# Interface changes in an antibody Fv directed at a halobacterial output domain

The target was the halobacterial output domain-containing protein from Halobacteria.

Target sequence: MTDPPDDEIVHRTLETDREQPVVQIAEVVAELEGKSHEQLTTTYEHLDHVLEYLFTTPPVPEAQVEITFSYEGYRITVEQDGSAQFVKT

Starting Fv, with each chain numbered sequentially: VH: EVQLVESGGGVVQPGGSLRLSCAASGFTFDDYLMSWIRQAPGKGLEWVSGIIIPIDAVYYRDSVKGRFTISRDNSRKTLYLQMNSLRAEDTAVYYCARSLDDDPVPPAFGYWGQGTTVTVSS VL: DIVMTQTPLSLPVTPGEPASISCRSNQDLSYYDGENLLEWYLQKPGQSPRLLIYKASNRASGVPDRFSGSGAGTDFTLRISRVEAEDVGVYYCMQSLHFNKTFGQGTKVDIK

Here is the predicted structure of the unmutated complex.
């Protein structure tokens, strides 16, 4: 069955070979909300650990794994290549 | 004494829906990976979906993406698998499993339920 | 998908003798921290799977020391030093390197 894409989906690409991925997510959310990212939760060790695992174990490009979670009022889906979708909830 | 008990299996026609439940006890529902793993009759084990608690990060095998939804209810200590648009290939015993310890990555499945049977037949 | 290939698929055994099961992956299972992300499970007849070995060589709690795991990279072995009657069942390897976990086909161990 089909998914629910609409014009609310914001697409960004996260850097998979660099610093804490939650900081990158916070920067995107702050941009979307018109806030400083220092106003958001950027220390999230469990989520950092999971995203680092996702990015550092890329087996085959054609079988892209994605994970979906909630962060600061957004539902976020991140793929192994760093592609990310942000949907305000 | 960690305990996982699955329920909600049954017989359904192709295109139908079922919701599986996994009642958890003996641990707090706070820092574990949980998954659904299935086994078709006479076949091997196949991982279906996972959720990383407490962040509720979810992920799925490709063949069920868009059709199955993993979720949990912390107050009821219950894991769910909502299965929509069911196909004959989804016929299996479905097991609920939890990671060995509270390190969510990488997961070894240290605890398993007894399974619940889903049969999709026309 | 990471493909896990077990050999043999059927292994008749005599109690008291050693047994070995091979698991081969089509990709290197080493993680950047040096661990090999390979697990072994046993499913006894009529039962749910039980974890035996995690990260290639670590025995899970309560698993008898006659079970041992070894290997690295793409080639892994489960050994039973002296098979007992209660060891019958189907043994599965699983890779946990990828989020999409994949199992081997299973090795059925049964008494001759």
């Amino acid at each position: 069955m089909t998914d629910p894409p609409d014009d609310e989906i914001v697409h960004r690409t996260l850097e998979t070979d660099r610093e804490q991925p939650v900081v990158q997510i916070a920067e995107v959310v702050a941009e979307l909300e018109g806030k400083s990212h220092e106003q958001l939760t950027t220390t999230y060790e469990h989520l950092d650990h999971v995203l680092e695992y996702l990015f550092t174990t890329p087996p085959v490009p054609e079988a892209q794994v994605e994970i979906t979670f909630s962060y600061e009022g957004y539902r976020i889906t991140v793929e192994q290549d760093g592609s990310a979708q942000f949907v305000k909830t | 004494e960690v305990q996982l008990v699955e329920s909600g299996g049954g017989v359904v026609q192709p295109g139908g829906s079922l919701r599986l439940s996994c009642a958890a006890s003996g641990f707090t529902f706070d820092d574990y990976l949980m998954s659904w793993i299935r086994q078709a009759p006479g076949k091997g084990l196949e991982w279906v979906s996972g959720i990383i608690i407490p962040i509720d990060a979810v992920y799925y095998r490709d063949s069920v993406k868009g059709r199955f939804t993993i979720s949990r209810d912390n107050s009821r200590k219950t894991l769910y698998l909502q299965m929509n648009s069911l196909r004959a290939e989804d016929t299996a015993v479905y097991y609920c499993a939890r990671s060995l310890d509270d390190d969510p990555v990488p997961p070894a499945f240290g605890y398993w339920g007894q399974g619940t049977t889903v049969t999709v037949s026309s | 998908d990471i493909v896990m290939t077990q050999t043999p698929l059927s292994l008749p055994v005599t109690p008291g003798e050693p047994a070995s099961i091979s698991c081969r992956s089509n990709q290197d299972l080493s993680y950047y921290d040096g661990e090999n992300l390979l697990e072994w499970y046993l499913q006894k007849p009529g039962q749910s799977p039980r974890l035996l070995i995690y990260k290639a060589s670590n025995r899970a709690s309560g698993v008898p020391d006659r079970f041992s795991g070894s290997g690295a990279g793409t080639d892994f072995t489960l050994r039973i030093s002296r098979v007992e009657a209660e060891d019958v069942g189907v043994y599965y390897c699983m890779q946990s390197l990828h989020f999409n976990k994949t199992f081997g086909q299973g090795t059925k161990v049964d008494i001759k």

All structures and effects described here were computed, and none was measured experimentally.

## The CDR-H2 edge and the light-chain loops

In the first round, heavy-chain Ala57→Arg + light-chain Gln27→Glu made predicted binding far weaker. Ala57 had grazed target Thr68 and Phe69, while Gln27 had rested against target Pro59. The variant could not be placed reliably, so crowding by the long arginine was only a possible explanation.

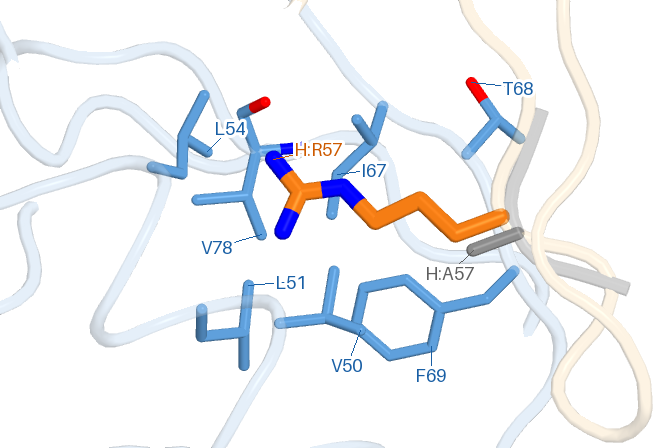
Heavy-chain Ala57→Arg is overlaid on the parent's pose, with the old side chain in gray, the new one in orange, and target residues including Ile67, Thr68 and Phe69 in blue. Here and below, any dashes link polar atoms that lie close in one sampled model; the text goes by what most predictions agree on, which may be fewer bonds.

Light-chain His98→Leu + Lys101→Phe was predicted to bind much worse than the parent. Within CDR-L3, His98 had lain against target Pro59 and Val65, and Lys101 had hydrogen-bonded to target Tyr53. Neither replacement offered a polar side chain, but no dependable complex emerged to show whether that mattered.

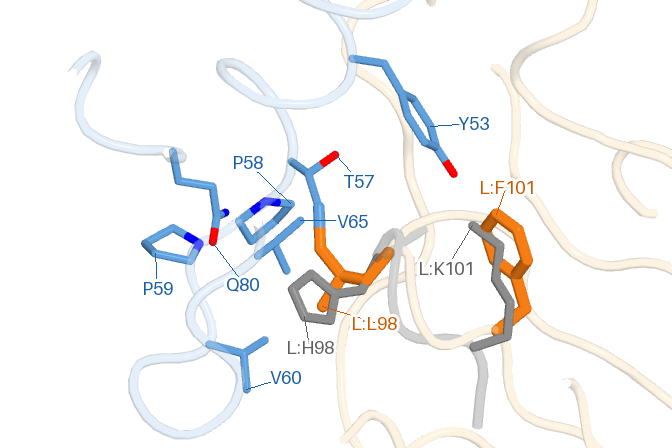
Light-chain His98→Leu + Lys101→Phe is shown near target Tyr53, Pro59 and Val65.

Heavy-chain Asp56→Trp + Asp103→Asn, combined with light-chain Gln27→Phe, greatly underperformed in silico. Asp56 had only brushed target Thr68, Phe69 and Arg75, Asp103 had skimmed target His49, and Gln27 had met target Pro59. The two aromatic rings may have been hard to accommodate, although the binding geometry was too uncertain to tell.

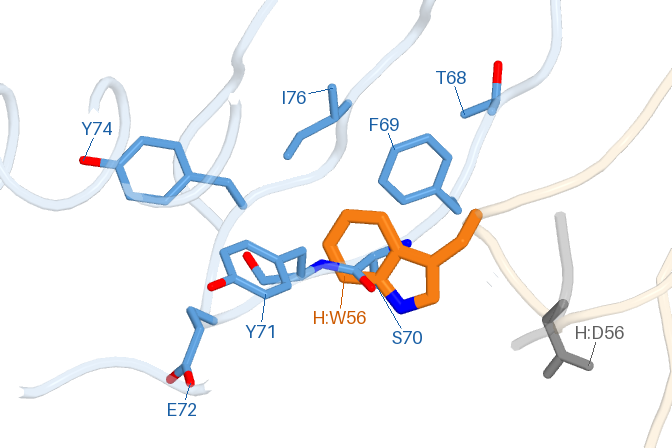
Heavy-chain Asp56→Trp is overlaid on the parent's pose beside target Thr68 and Phe69.

With light-chain His98→Leu + Phe99→Gly, predicted binding was far weaker. Phe99 had engaged a hydrophobic patch formed by target Val50, Tyr53, Leu54, Val65 and Ile67. Glycine presumably left this patch uncovered, but His98 also changed, and the variant had no trustworthy placement.

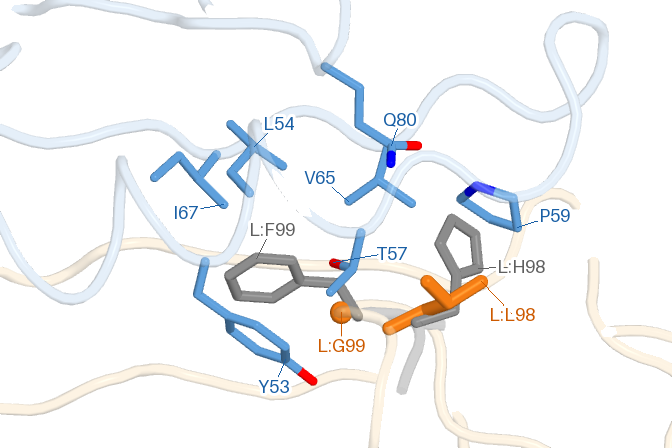
Light-chain His98→Leu + Phe99→Gly is overlaid on the parent's pose near target Tyr53, Leu54, Pro59 and Val65.

The next round, light-chain Phe99→Ser + Asn100→Thr, was predicted to bind much more weakly. Asn100 had leaned on target Val65, which also contacted the Phe99 ring. No convincing complex was obtained, plausibly because a small polar serine could not replace the nonpolar surface of that ring.

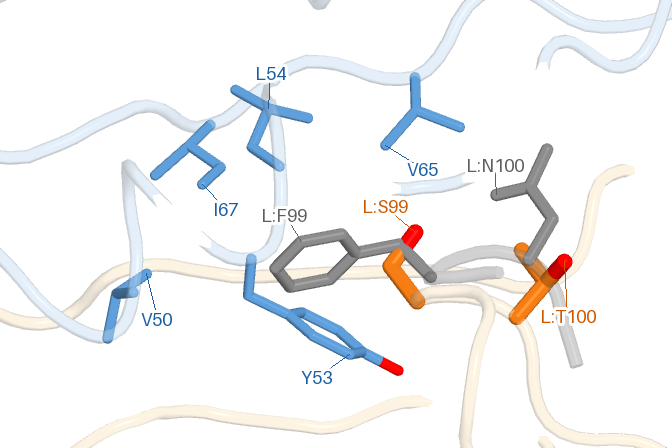
Light-chain Phe99→Ser + Asn100→Thr appears with target Val50, Tyr53, Leu54, Val65 and Ile67.

## CDR-H2 and CDR-L3 along the target helix and strand

Heavy-chain Val58→Arg + light-chain Asn100→Tyr left predicted binding essentially unchanged, and the parent was retained. Val58 had packed against target Thr68 and shared a backbone hydrogen bond with it, whereas Arg58 lost both and brought a like charge near target Arg75. Tyr100 contacted target Ala63 instead of Val65. Neighbouring contacts were both lost and gained, and a new hydrogen bond from light-chain Tyr32 to target Glu52 may have helped balance the exchange.

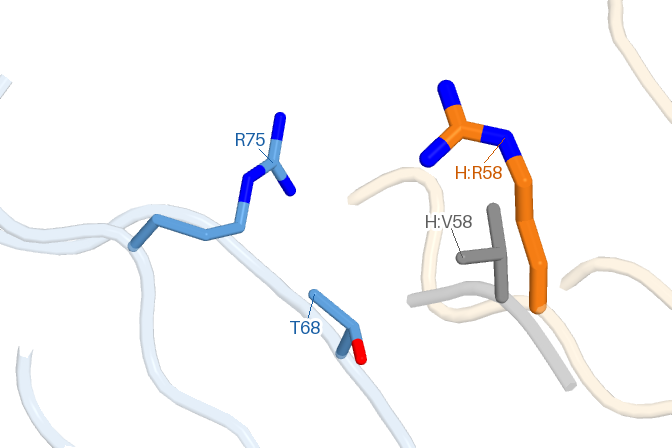
Heavy-chain Val58→Arg is shown beside target Thr68 and Arg75.

Heavy-chain Pro54→Ser + Asp102→Thr was predicted to bind more tightly and became the parent. Pro54 had made no lasting contact, but Ser54 hydrogen-bonded to His46 in the target helix. Position 102, in CDR-H3, had no stable partner before or after.

Nearby, heavy-chain Asp56 gained a salt bridge and a backbone hydrogen bond to target Arg75, and heavy-chain Ala57 settled against target Ile67. Hydrogen bonds from heavy-chain Asp31 to target His46 and from light-chain Lys101 to target Tyr53 disappeared. Replacing the rigid proline may have let CDR-H2 fit more closely, although neither change was tested alone.

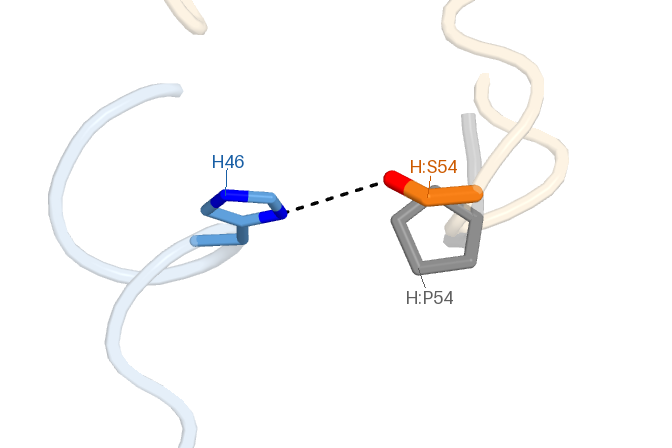
Heavy-chain Pro54→Ser is shown with target His46.

Heavy-chain Ala57→Trp + Val58→Tyr, together with light-chain Leu97→Arg, underperformed this parent in silico. Trp57 extended its packing from target Ile67 to Thr68, but Tyr58 lost the backbone pairing with that threonine. Arg97 traded packing against target Thr57 for a hydrogen bond to the backbone of target Thr56. The Fv shifted, perhaps to accommodate the added bulk, forming some new contacts but breaking the bond between heavy-chain Ser54 and target His46.

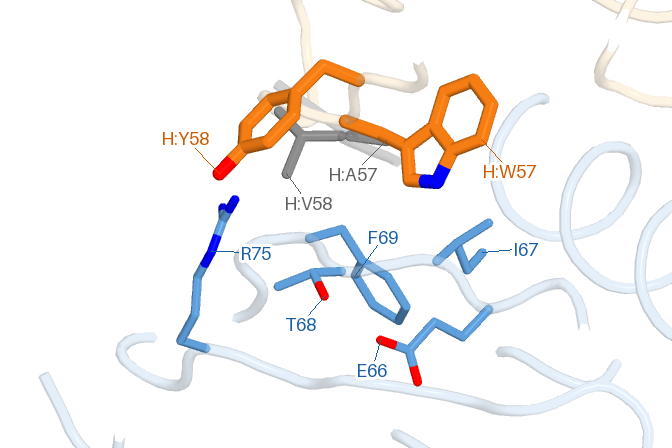
Heavy-chain Ala57→Trp + Val58→Tyr appears beside target Ile67, Thr68 and Arg75.

For heavy-chain Ser54→Ala + light-chain Tyr31→Leu, predicted binding was much weaker. Lacking a hydroxyl, Ala54 lost the hydrogen bond to target His46, and the adjacent heavy-chain Ile55 came away from target Tyr44. Leu31 preserved the packing against target Tyr53. The contacts therefore pointed toward position 54, without excluding a cost from losing the aromatic ring.

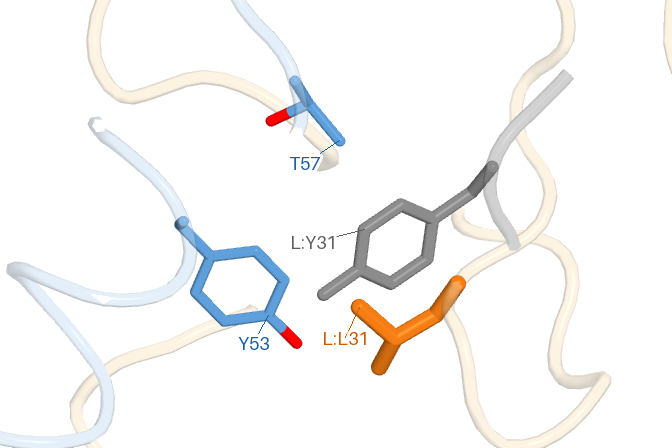
Light-chain Tyr31→Leu is shown with target Tyr53 and Thr57.

Heavy-chain Val58→Ala + light-chain Leu97→Lys was predicted to bind far worse. Ala58 kept the backbone bond to target Thr68 but no longer packed against it, while Lys97 retained leucine's contacts with target Tyr53 and Thr57. These small differences did not readily explain so large an effect.

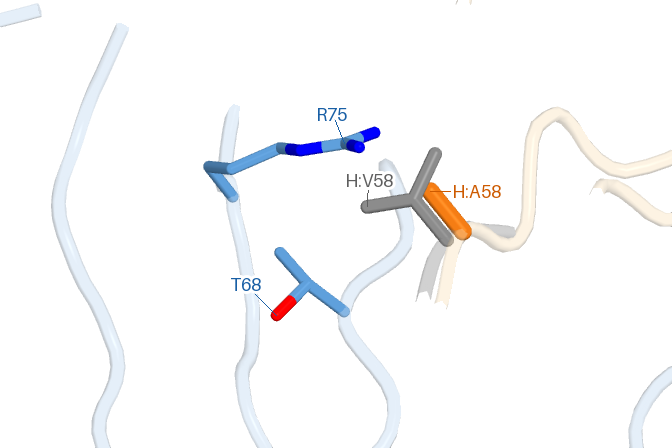
Heavy-chain Val58→Ala is shown near target Thr68 and Arg75.

Predicted binding was far weaker after light-chain Leu97→Ser + Phe99→Gly. Ser97 touched target Tyr53 but lost the backbone bond to it, along with the packing against target Thr57. Gly99 kept none of phenylalanine's contacts, and heavy-chain Ile52 parted from target Val50. As in the earlier rounds that removed Phe99, an unfilled hydrophobic patch was a likely cause.

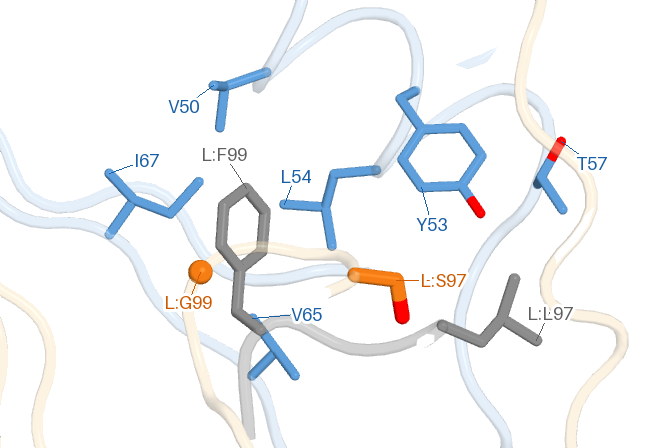
Light-chain Leu97→Ser + Phe99→Gly appears with target Val50, Tyr53, Leu54, Thr57, Val65 and Ile67.

Combining heavy-chain Ser54→Pro with light-chain His98→Asn + Asn100→Leu gave weaker predicted binding. The restored proline lay against target Tyr44 instead of bonding to His46, and heavy-chain Asp56 lost its links to target Arg75, consistent with serine helping to position CDR-H2. Asn98 exchanged packing against target Pro59 for a backbone bond to target Tyr53, and Leu100 packed more closely against target Val65, apparently without compensating.

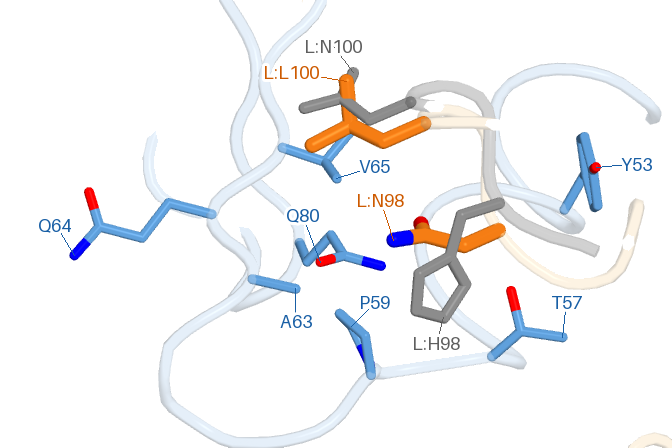
Light-chain His98→Asn + Asn100→Leu is shown near target Tyr53, Pro59 and Val65.

Heavy-chain Ala57→Val + Val58→Ser underperformed by a wide margin in silico. Val57 reached target Phe69 as well as Ile67, but Ser58 lost both the backbone pairing and the packing with target Thr68. Heavy-chain Tyr59 and Lys65 also stopped packing against target Ile67 and Glu66, respectively, suggesting a looser fit along the whole strand.

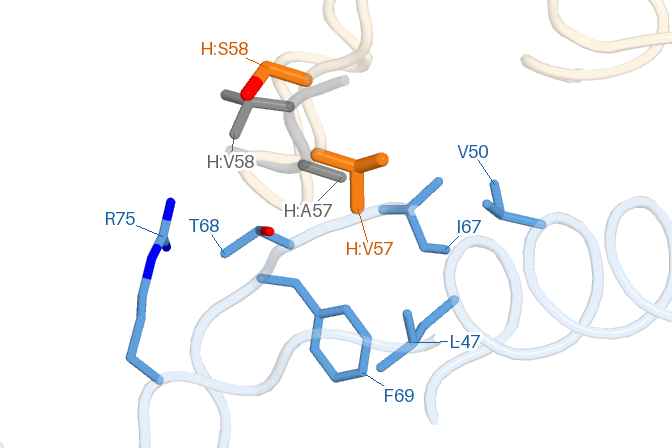
Heavy-chain Ala57→Val + Val58→Ser appears beside target Ile67, Thr68 and Phe69.

The light-chain pair Leu97→Val + His98→Asn was predicted to bind more weakly. Val97 still rested on target Thr57, and its backbone bond moved there from target Tyr53. Asn98 bonded to that tyrosine through its backbone but gave up histidine's contact with target Pro59. This loss, and a broken salt bridge between heavy-chain Lys65 and target Glu66, may have outweighed the new hydrogen bonds.

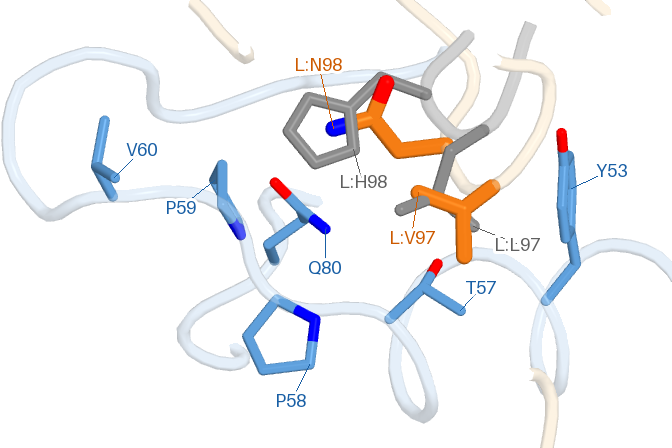
Light-chain Leu97→Val + His98→Asn is shown with target Tyr53, Thr57 and Pro59.

## The loops around target His49, Val50 and Tyr53

Light-chain Glu35→Asp + Leu37→Ser outperformed the parent in silico and was carried forward. Of these CDR-L1 residues, only Leu37 had grazed the target, at Tyr53, and neither replacement made a persistent contact. The benefit seemed indirect: shorter side chains may have let neighbouring residues adjust, as hydrogen bonds appeared from heavy-chain Asp103 to target His49 and from light-chain Tyr31 to target Thr56.

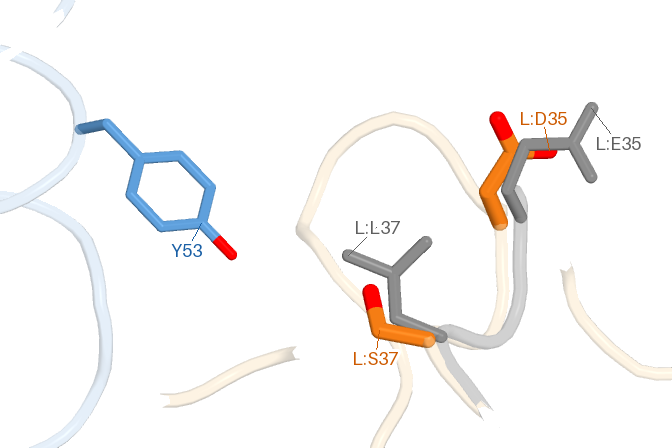
Light-chain Glu35→Asp + Leu37→Ser is shown with target Tyr53.

With heavy-chain Asp101→Thr + Asp103→Ser + Pro107→Asn, predicted binding was stronger, and this CDR-H3 variant became the parent. The contacts did not explain why. Positions 101 and 107 had no stable partners before or after, Ser103 lost the hydrogen bond to target His49, and heavy-chain Asp56 lost its backbone bond to target Arg75. Removing negative charge might have eased repulsion from the acidic target, an effect that the accompanying aromatic changes could have masked in the earlier round with Asp103→Asn.

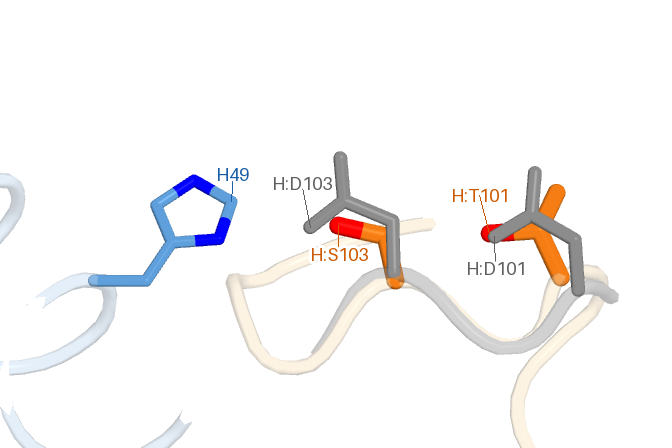
Heavy-chain Asp101→Thr + Asp103→Ser appears with target His49.

Light-chain His98→Ser + Lys101→Pro was predicted to bind worse. In this parent, His98 had hydrogen-bonded to the backbone of target Pro58 and lain against target Val65. The shorter serine did neither, and light-chain Asn100 also withdrew from that valine. Position 101 made no lasting contact in either form, although proline may have strained the loop.

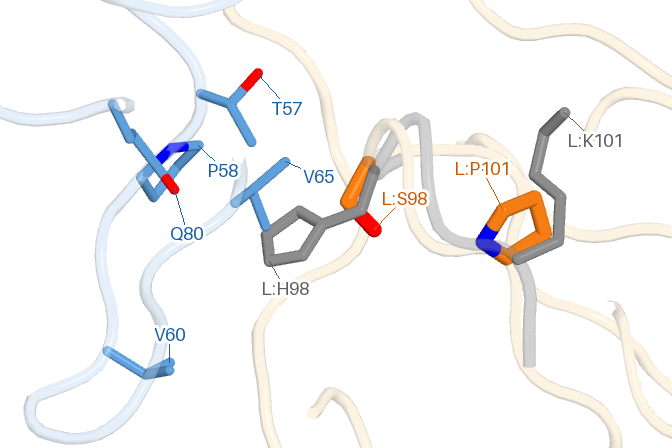
Light-chain His98→Ser + Lys101→Pro is shown near target Pro58 and Val65.

Heavy-chain Ile52→Thr + Tyr59→Ile + Pro106→Asp gave far weaker predicted binding. The original residues had packed against target Val50, Ile67 and Tyr53, respectively. Polar or charged groups and a smaller side chain probably suited this hydrophobic surface poorly, but the variant could not be positioned with any certainty.

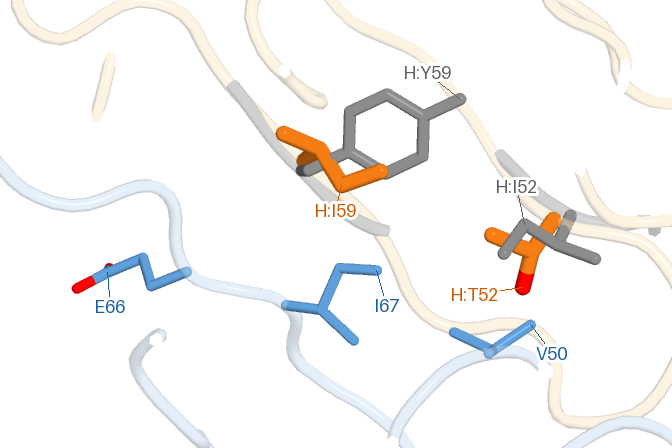
Heavy-chain Ile52→Thr + Tyr59→Ile is overlaid on the parent's pose beside target Val50, Glu66 and Ile67.

## The interface as a whole

The best design carried heavy-chain Pro54→Ser + Asp101→Thr + Asp102→Thr + Asp103→Ser + Pro107→Asn and light-chain Glu35→Asp + Leu37→Ser. It was predicted to bind far more tightly than the starting Fv, through a confidently modelled interface.

Final sequence: VH: EVQLVESGGGVVQPGGSLRLSCAASGFTFDDYLMSWIRQAPGKGLEWVSGIIISIDAVYYRDSVKGRFTISRDNSRKTLYLQMNSLRAEDTAVYYCARSLTTSPVPNAFGYWGQGTTVTVSS VL: DIVMTQTPLSLPVTPGEPASISCRSNQDLSYYDGDNSLEWYLQKPGQSPRLLIYKASNRASGVPDRFSGSGAGTDFTLRISRVEAEDVGVYYCMQSLHFNKTFGQGTKVDIK

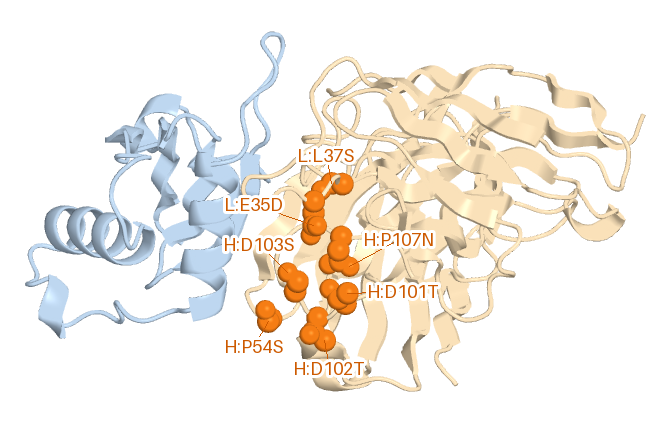
The final complex is shown with the target in pale blue, the Fv in pale orange, and side chains that differ from the start as orange spheres.

The predictions favored hydrophobic cover for target Val50, Tyr53, Leu54, Val65 and Ile67. The aromatic ring of light-chain Phe99 spanned this patch, supported by heavy-chain Ile52, Ile55, Tyr59 and Pro104 to Pro106. Alongside, light-chain Tyr31, Leu97 and His98 combined packing with hydrogen bonds to the target helix and the following loop.

In heavy-chain CDR-H2, they favored a small hydroxyl-bearing residue at position 54 for target His46, aspartate at 56 for target Arg75, and a compact alanine at 57. Valine at 58 paired with the target strand at Thr68, although arginine was tolerated in one combination. Shorter side chains at light-chain positions 35 and 37 and a less acidic CDR-H3 were also preferred.

The predictions argued against shrinking light-chain Phe99, replacing light-chain Leu97 or His98, enlarging heavy-chain Ala57, or putting polar groups on the hydrophobic patch. Because every round combined changes, each of these single-position preferences remained an inference.